The target is a YggU family protein.

Target sequence: MYIHVKVVAGAPKESFSPRPSRAGQAKSSDHFEVSVKEKAERNEANNRVLALVASHFKVPVAKVRIVNGHRHPSKLLVVED

Starting binder sequence: GYILYKVYLYDYDIEFEYTADEGTSLVELARQVVEKIKEKYPELVKSSVDEVTESNIEYDEMSGTMMIAFDGLDIFVRRLN

Modelled complex:
Amino acid sequence: MYIHVKVVAGAPKESFSPRPSRAGQAKSSDHFEVSVKEKAERNEANNRVLALVASHFKVPVAKVRIVNGHRHPSKLLVVED
Amino acid sequence: GYILYKVYLYDYDIEFEYTADEGTSLVELARQVVEKIKEKYPELVKSSVDEVTESNIEYDEMSGTMMIAFDGLDIFVRRLN
């Protein structure tokens, strides 16, 4: 299962929510907006994103991988369930 | 043979399918995809597609997916077949 996330690293508050579509339609099943407190510079933000995604889909973190966008706010992830 | 791809433009919530010859290199595939985007959405691509190079591409061999960061666009290209 592939999902898209937009990440804000170094945020004051952590959040995880479905992204509404551009036309006002929610595509909540596979698009998410994520804020993490961790800085992007040390892979800590990416590791926290993986943990939040794994928690949301109720899978072990080992089943979540960043596929593209390792150094970009826009990321493609795969969740193996 | 041919390979079928899903193309996704994150910030515009635009997606479409694209078919390329199996022997197409990553750079050539990226140029073809950007050219198709320019054809369908001329307002989104300002630069010549010839300016797409390996530096614009992140490729994941395991999943066969590519991210193209070009002209302010984040473009995800995922193999379907």

All structures and binding outcomes here are computed predictions, with no experiment behind them.

Step 1. If M62R is made in the binder, binding is predicted to be comparable to that of the starting design. Loop residue Met62 rests against target Arg65. Arg62 keeps that contact and adds a salt bridge to target Glu80, but also brings its positive charge close to Arg65. Attraction and repulsion may cancel, and the starting design remains the running best.

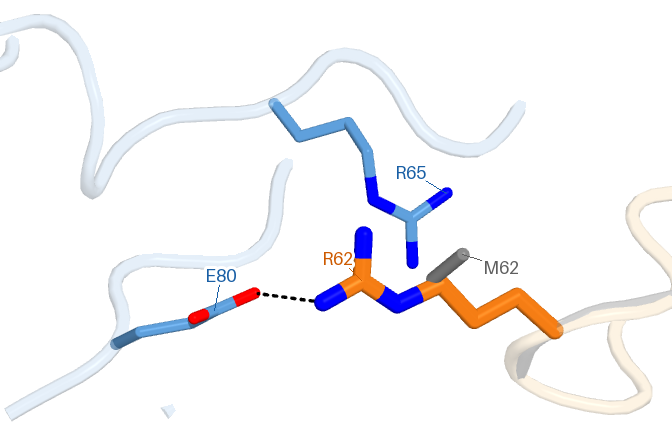
M62R beside target Arg65 and Glu80, with the old side chain in gray, the new one in orange and target residues in blue. These views use one predicted model apiece and draw its polar contacts as dashes; a bond that most other predictions lack is treated as absent in the text.

Step 2. Given D11N/E58W, the variant is expected to fall short of the running best in binding. Binder Asp11, in a loop, forms a salt bridge with target Lys6, while Glu58 on strand 3 hydrogen bonds to target His70 and the Gly69 backbone. The variant cannot be placed reliably, so its contacts are unknown. Losing either carboxylate could be the cost.

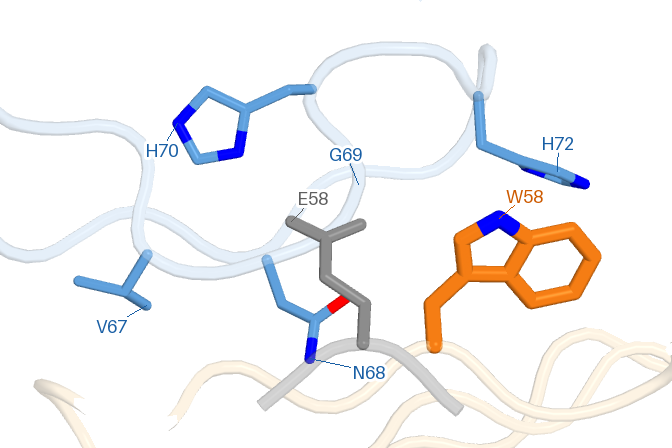
E58W with target Val67, Asn68, Gly69, His70 and His72.

Step 3. The D11G/D13G variant is predicted to associate less readily than the running best, and its bound position is uncertain. Binder Asp13, on strand 2, only grazes target Arg22 and His31, so it has little contact to lose. Plausible causes are the removal of the charge facing target Lys6 and the flexibility that two glycines bring.

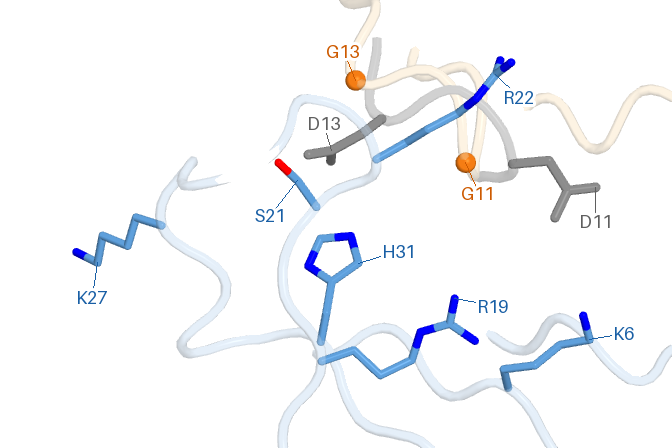
D11G/D13G with target Lys6, Arg19, Arg22 and His31.

Step 4. The predicted effect of Y10L/D11Y is weaker binding. In the binder's loop, Tyr10 lies against target His4, Val5, Lys6 and Arg19 and hydrogen bonds to the Lys6 backbone. No dependable complex emerges for the variant. Leucine lacks the ring and hydroxyl, and Tyr11 cannot form a salt bridge, so either substitution may be responsible.

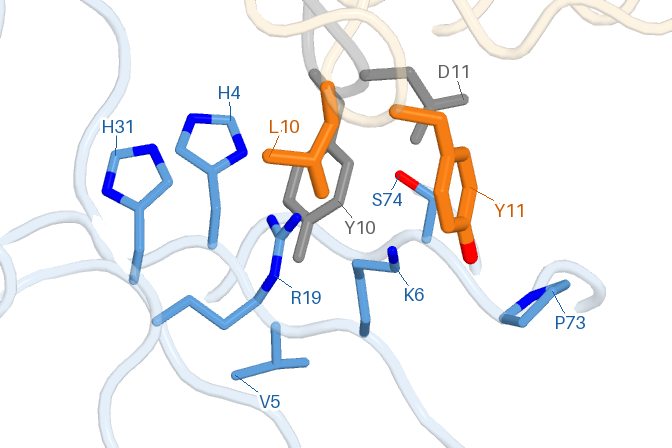
Y10L/D11Y with target His4, Val5, Lys6 and Arg19.

Step 5. The predicted binding outcome for D11N/D13N, against the running best, is a loss. Asparagine keeps roughly the shape of aspartate without its charge, yet the variant finds no clear seat on the target. This suggests that negative charge helps in this stretch of the binder, most plausibly at Asp11, the partner of target Lys6.

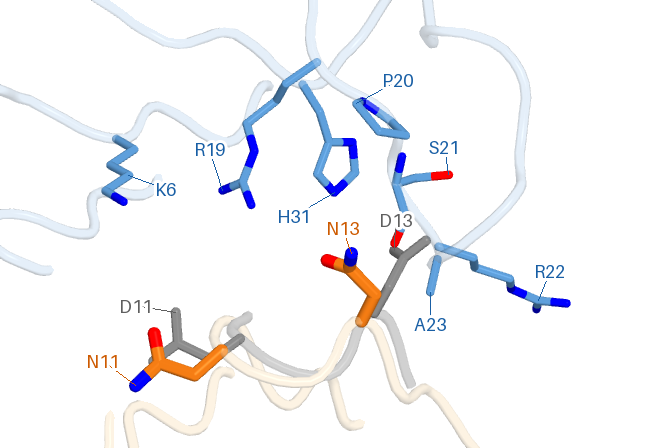
D11N/D13N with target Lys6, Arg19, Arg22 and His31.

Step 6. If Y10W/D60Y is made, binding is expected to be poorer. Binder Asp60, on strand 3, forms a salt bridge with target Arg65 and touches Val67. Tyrosine removes that charge, while tryptophan enlarges the ring facing target His4 and Lys6. With no trustworthy structure for the variant, this step alone cannot tell the two effects apart.

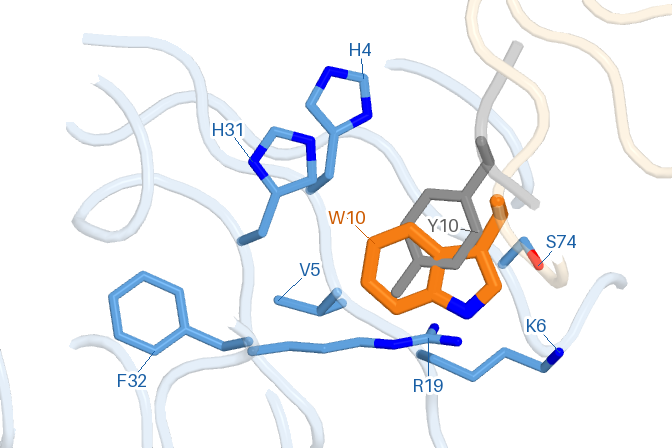
Y10W with target His4, Lys6, Arg19, His31 and Phe32.

Step 7. Given E15Q, the variant is expected to roughly equal the running best in binding. Neither side chain holds a steady target contact from this position on binder strand 2. Elsewhere, Tyr10 loses its packing against target Arg19 and Met62 against target Arg65, at no evident cost. The substitution is not kept.

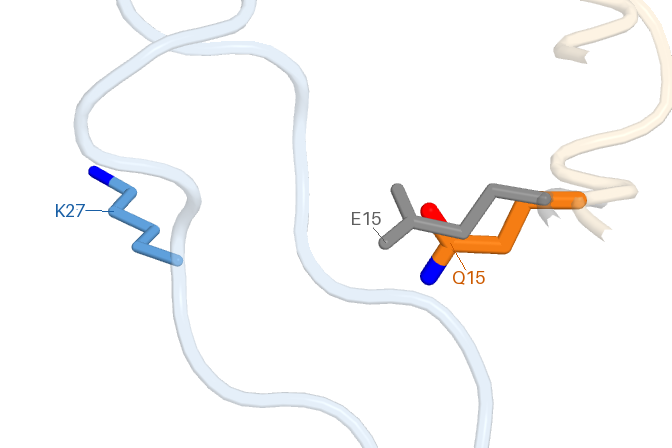
E15Q with target Lys27.

Step 8. The D13Y variant is predicted to associate more readily than the running best. Where Asp13 hardly reaches the target, Tyr13 lies against target Arg19, Arg22 and Gln25 and hydrogen bonds to the Pro20 backbone. The backbone of binder Tyr12 also gains a bond to Arg22. An aromatic ring offers a broad surface to long arginine side chains, which probably outweighs the hydrogen bonds lost from Tyr10 to target Lys6 and from Asp74 to target Ser74. This variant becomes the running best.

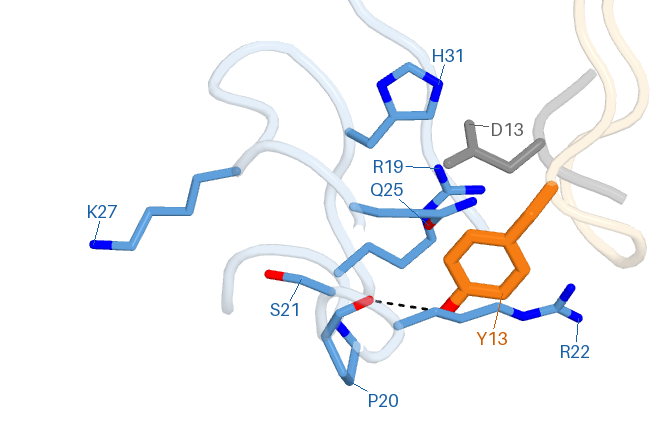
D13Y with target Arg19, Pro20, Arg22 and Gln25.

Step 9. The expected effect of Y10F/E58D/S63L/T65V is much weaker binding. In the running best, Tyr10 hydrogen bonds to the backbone of target Phe32, Glu58 reaches target Gly69 and His70, loop residue Ser63 touches target Tyr2, and Thr65 bonds to target Asn68. The substitutions strip three hydroxyls and shorten the acid. The resulting complex is too uncertain to show which matters.

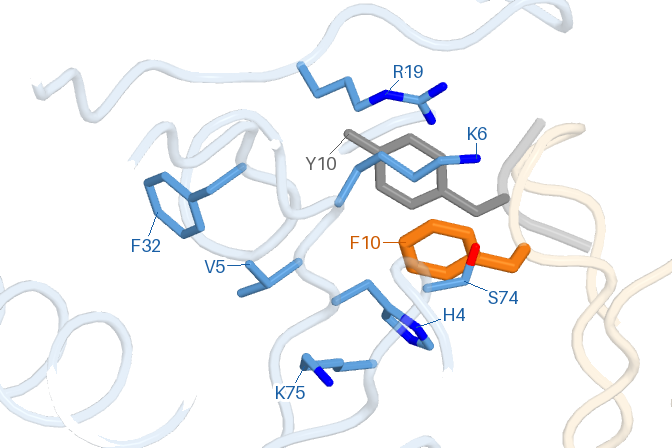
Y10F with target His4, Lys6, Arg19 and Phe32.

Step 10. The predicted binding outcome for T65A/M66Y, compared with the running best, is a large gain. On binder strand 4, Thr65 sits against target Val67 and Leu76 and bonds to Asn68, whereas Ala65 only brushes them. Position 66 goes from a glancing contact to a backbone hydrogen bond with Asn68, and binder Phe76 regains contact with target His4. A smaller residue at 65 may let the strand settle closer, though neither substitution is tested alone. Both are carried forward.

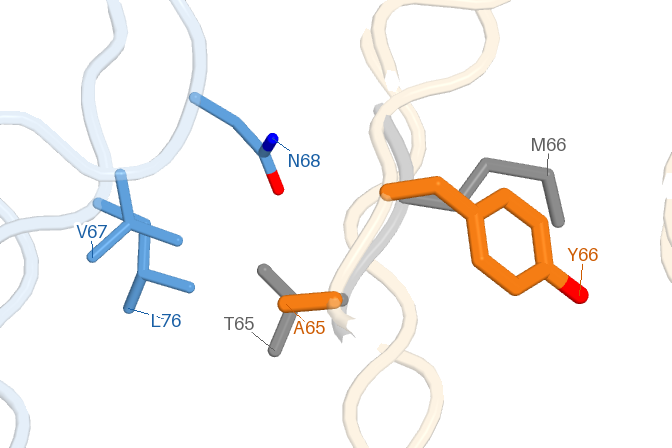
T65A/M66Y with target Val67, Asn68 and Leu76.

Step 11. If Y10D/Y66M is made, binding is predicted to be better. Asp10 trades the broad packing of tyrosine for salt bridges with target Lys6 and Arg19 and a hydrogen bond to Ser74, a plausible match for this basic patch. The restored Met66 keeps the backbone bond to target Asn68, so that bond does not need tyrosine. This variant is the new running best.

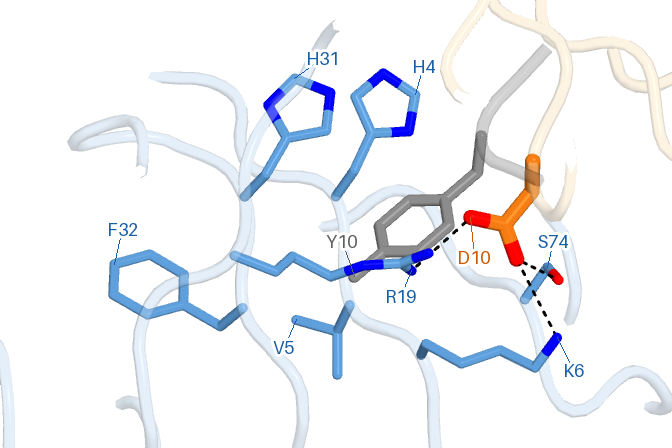
Y10D with target His4, Lys6, Arg19 and Ser74.

Step 12. Given A65I/M67E, the variant is expected to fall far short of the running best in binding. Binder Met67, on strand 4, rests on target Asn68 and His72 and bonds to Asn68 through its backbone. The variant has no reliable bound arrangement. Branched isoleucine may crowd the space beside target Val67 and Leu76, and glutamate may be costly to bury in place of methionine.

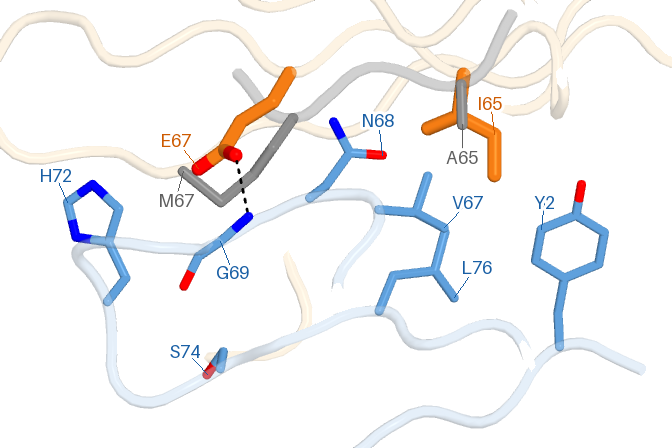
A65I/M67E with target Val67, Asn68, His72 and Leu76.

Step 13. The G1M/Y2L/D11E/Y13D variant is predicted to associate less readily than the running best. Binder positions 1 and 2 have no lasting target contact before or after. Glu11 loses the salt bridge to target Lys6 despite keeping the charge. Tyr13 spans target Arg19 through Ala23, while Asp13 holds only Arg22. That retreat agrees with step 8, though the lost bridge may contribute too.

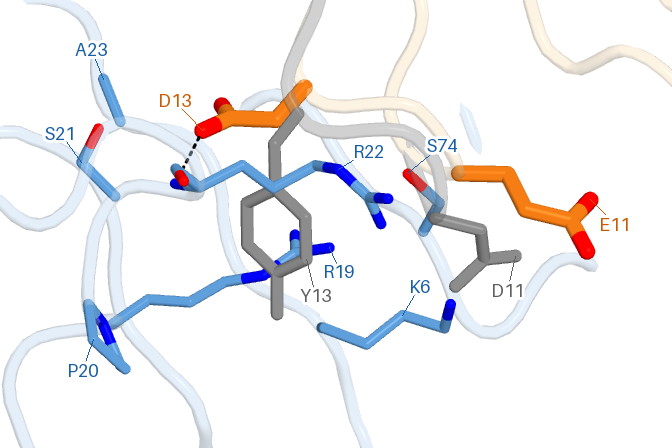
D11E/Y13D with target Lys6 and Arg19 through Ala23.

Step 14. The predicted effect of Y59Q/F76R is that binding gets much weaker. Binder Tyr59, on strand 3, only skims target Asn68, and Gln59 makes no steady contact. Phe76, on strand 5, nestles among target His4, Asn68, Ser74, Lys75 and Leu76. Arg76 adds hydrogen bonds there but leaves His4, and binder Asp10 loses both salt bridges. A flexible cation seems a poor replacement for the ring on this already basic surface.

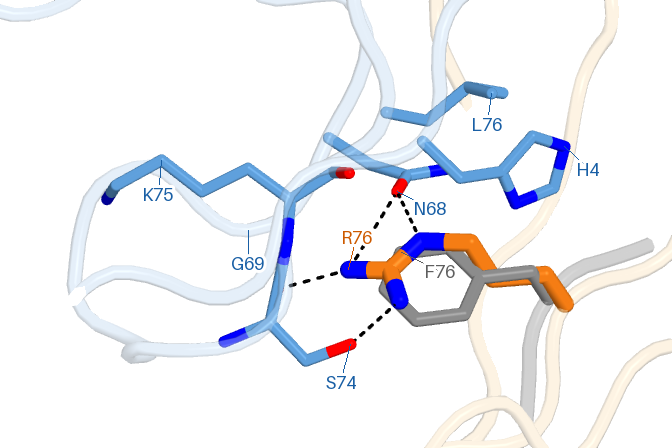
F76R with target His4, Asn68, Ser74, Lys75 and Leu76.

Step 15. The computed binding outcome for Y8N/E58T, relative to the running best, is a large loss. Binder Tyr8, on strand 1, covers target His4, Ser21 and His31, while Asn8 reaches only His4. Thr58 keeps the backbone bond to target Asn68 but drops the bonds to Gly69 and His70. Binder Asp60 also loses its bridge to target Arg65. Both new side chains may simply be too short.

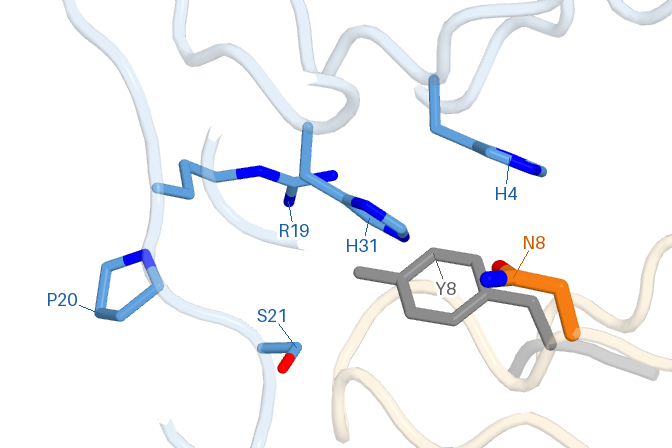
Y8N with target His4, Arg19, Ser21 and His31.

Step 16. If D60S/M62I is made, binding is expected to be far poorer. Ser60 gives up the salt bridge with target Arg65 and scarcely meets Val67 and Asn68, while Ile62 loses the contact that methionine makes with Arg65. The backbone bond from binder Met66 to Asn68 goes as well. Releasing Arg65 may loosen this whole side of the interface.

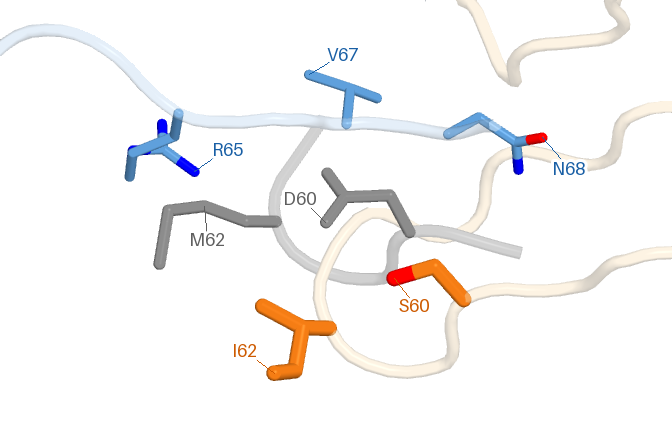
D60S/M62I with target Arg65, Val67 and Asn68.

Step 17. Given K6R/D60Q, binding is expected to fall well below that of the running best. The binder's own Lys6, on strand 1, pairs with target Asp30, and its Asp60 pairs with target Arg65. The variant's placement is too doubtful to read contacts from. Arginine preserves a charge while glutamine removes one, which makes position 60 the likelier cause.

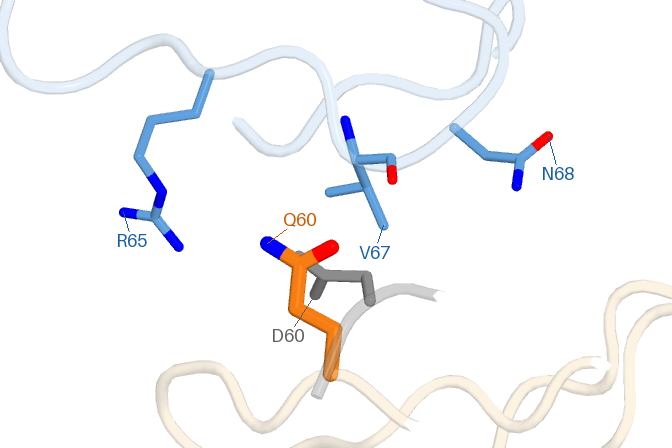
D60Q with target Arg65, Val67 and Asn68.

Step 18. The Y13L/F76N variant is predicted to associate far less readily than the running best. Leu13 keeps target Arg22 and Ala23 but lets go of Arg19, Pro20 and Ser21. Asn76 replaces the packing of phenylalanine with a hydrogen bond to target Ser74, and binder Asp10 loses its bridge to target Lys6. Lost aromatic surface probably explains the drop, with each position's share unresolved.

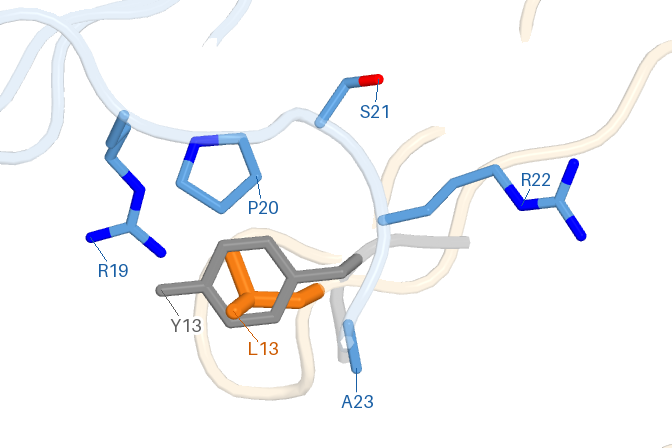
Y13L with target Arg19 through Ala23.

Step 19. The predicted effect of D10W/E15D/A69S/D74T is stronger binding. Trp10 gives up the salt bridges of aspartate and spreads across target His4, Val5, Lys6, Arg19, His31, Phe32 and Glu33. Nearby, binder Tyr8 gains hydrogen bonds to Arg19 and His31. Thr74, on strand 5, keeps a hydrogen bond to target His72 and adds packing against it. Asp15 loses the contact of Glu15 with target Arg22, and Ser69 on strand 4 loses the faint one of Ala69 with His72.

The broad indole ring is a plausible contributor, although no substitution is isolated. Its fit here also suggests that D60Y is the liability in step 6. All four substitutions are kept.

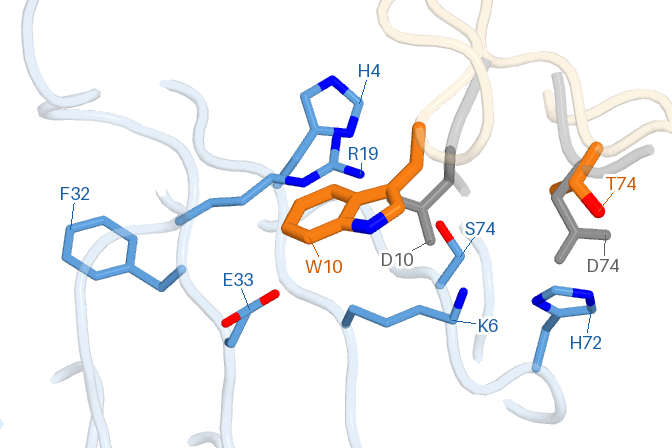
D10W/D74T with target His4, Lys6, Arg19, Phe32, Glu33 and His72.

The step 19 variant is the best design overall. It differs from the start by Y10W/D13Y/E15D/T65A/A69S/D74T and is predicted to bind far better, with a confidently modelled interface.

Final binder sequence: GYILYKVYLWDYYIDFEYTADEGTSLVELARQVVEKIKEKYPELVKSSVDEVTESNIEYDEMSGAMMISFDGLTIFVRRLN

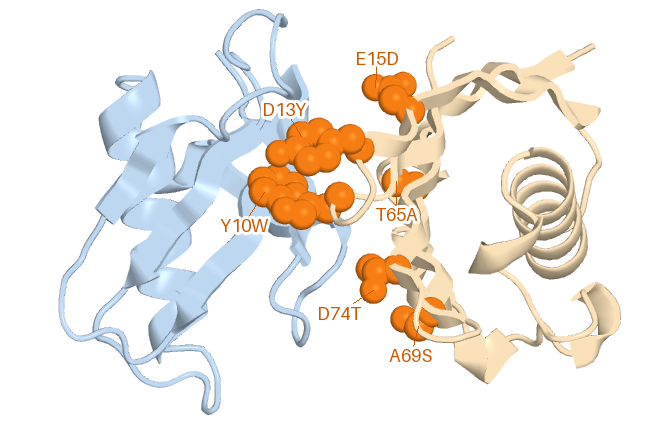
The whole final complex, with the target in pale blue, the binder in pale orange and side chains that differ from the start as orange spheres.

The predictions favor aromatic side chains on the binder: Tyr8 against target His4 and His31, Tyr13 along the target loop bearing Arg19 and Arg22, and Phe76 over target Ser74 to Leu76. Of these, only Tyr13 is supported by a lone substitution. Binder position 10 accommodates either tryptophan for broad packing or aspartate for pairing with target Lys6 and Arg19.

They also favor acids of the proper reach, with Asp11 facing target Lys6, Glu58 facing target Gly69 and His70, and Asp60 facing target Arg65. Around target Asn68, the preferred binder strand has a small Ala65, a backbone hydrogen bond from position 66 and an uncharged Met67, with Thr74 from the next strand meeting target His72.

The changes to avoid, all judged from combined substitutions, are neutralizing or resizing those three acids, replacing the rings at 8, 13 or 76 with nonaromatic side chains, and pairing bulk at 65 with charge at 67.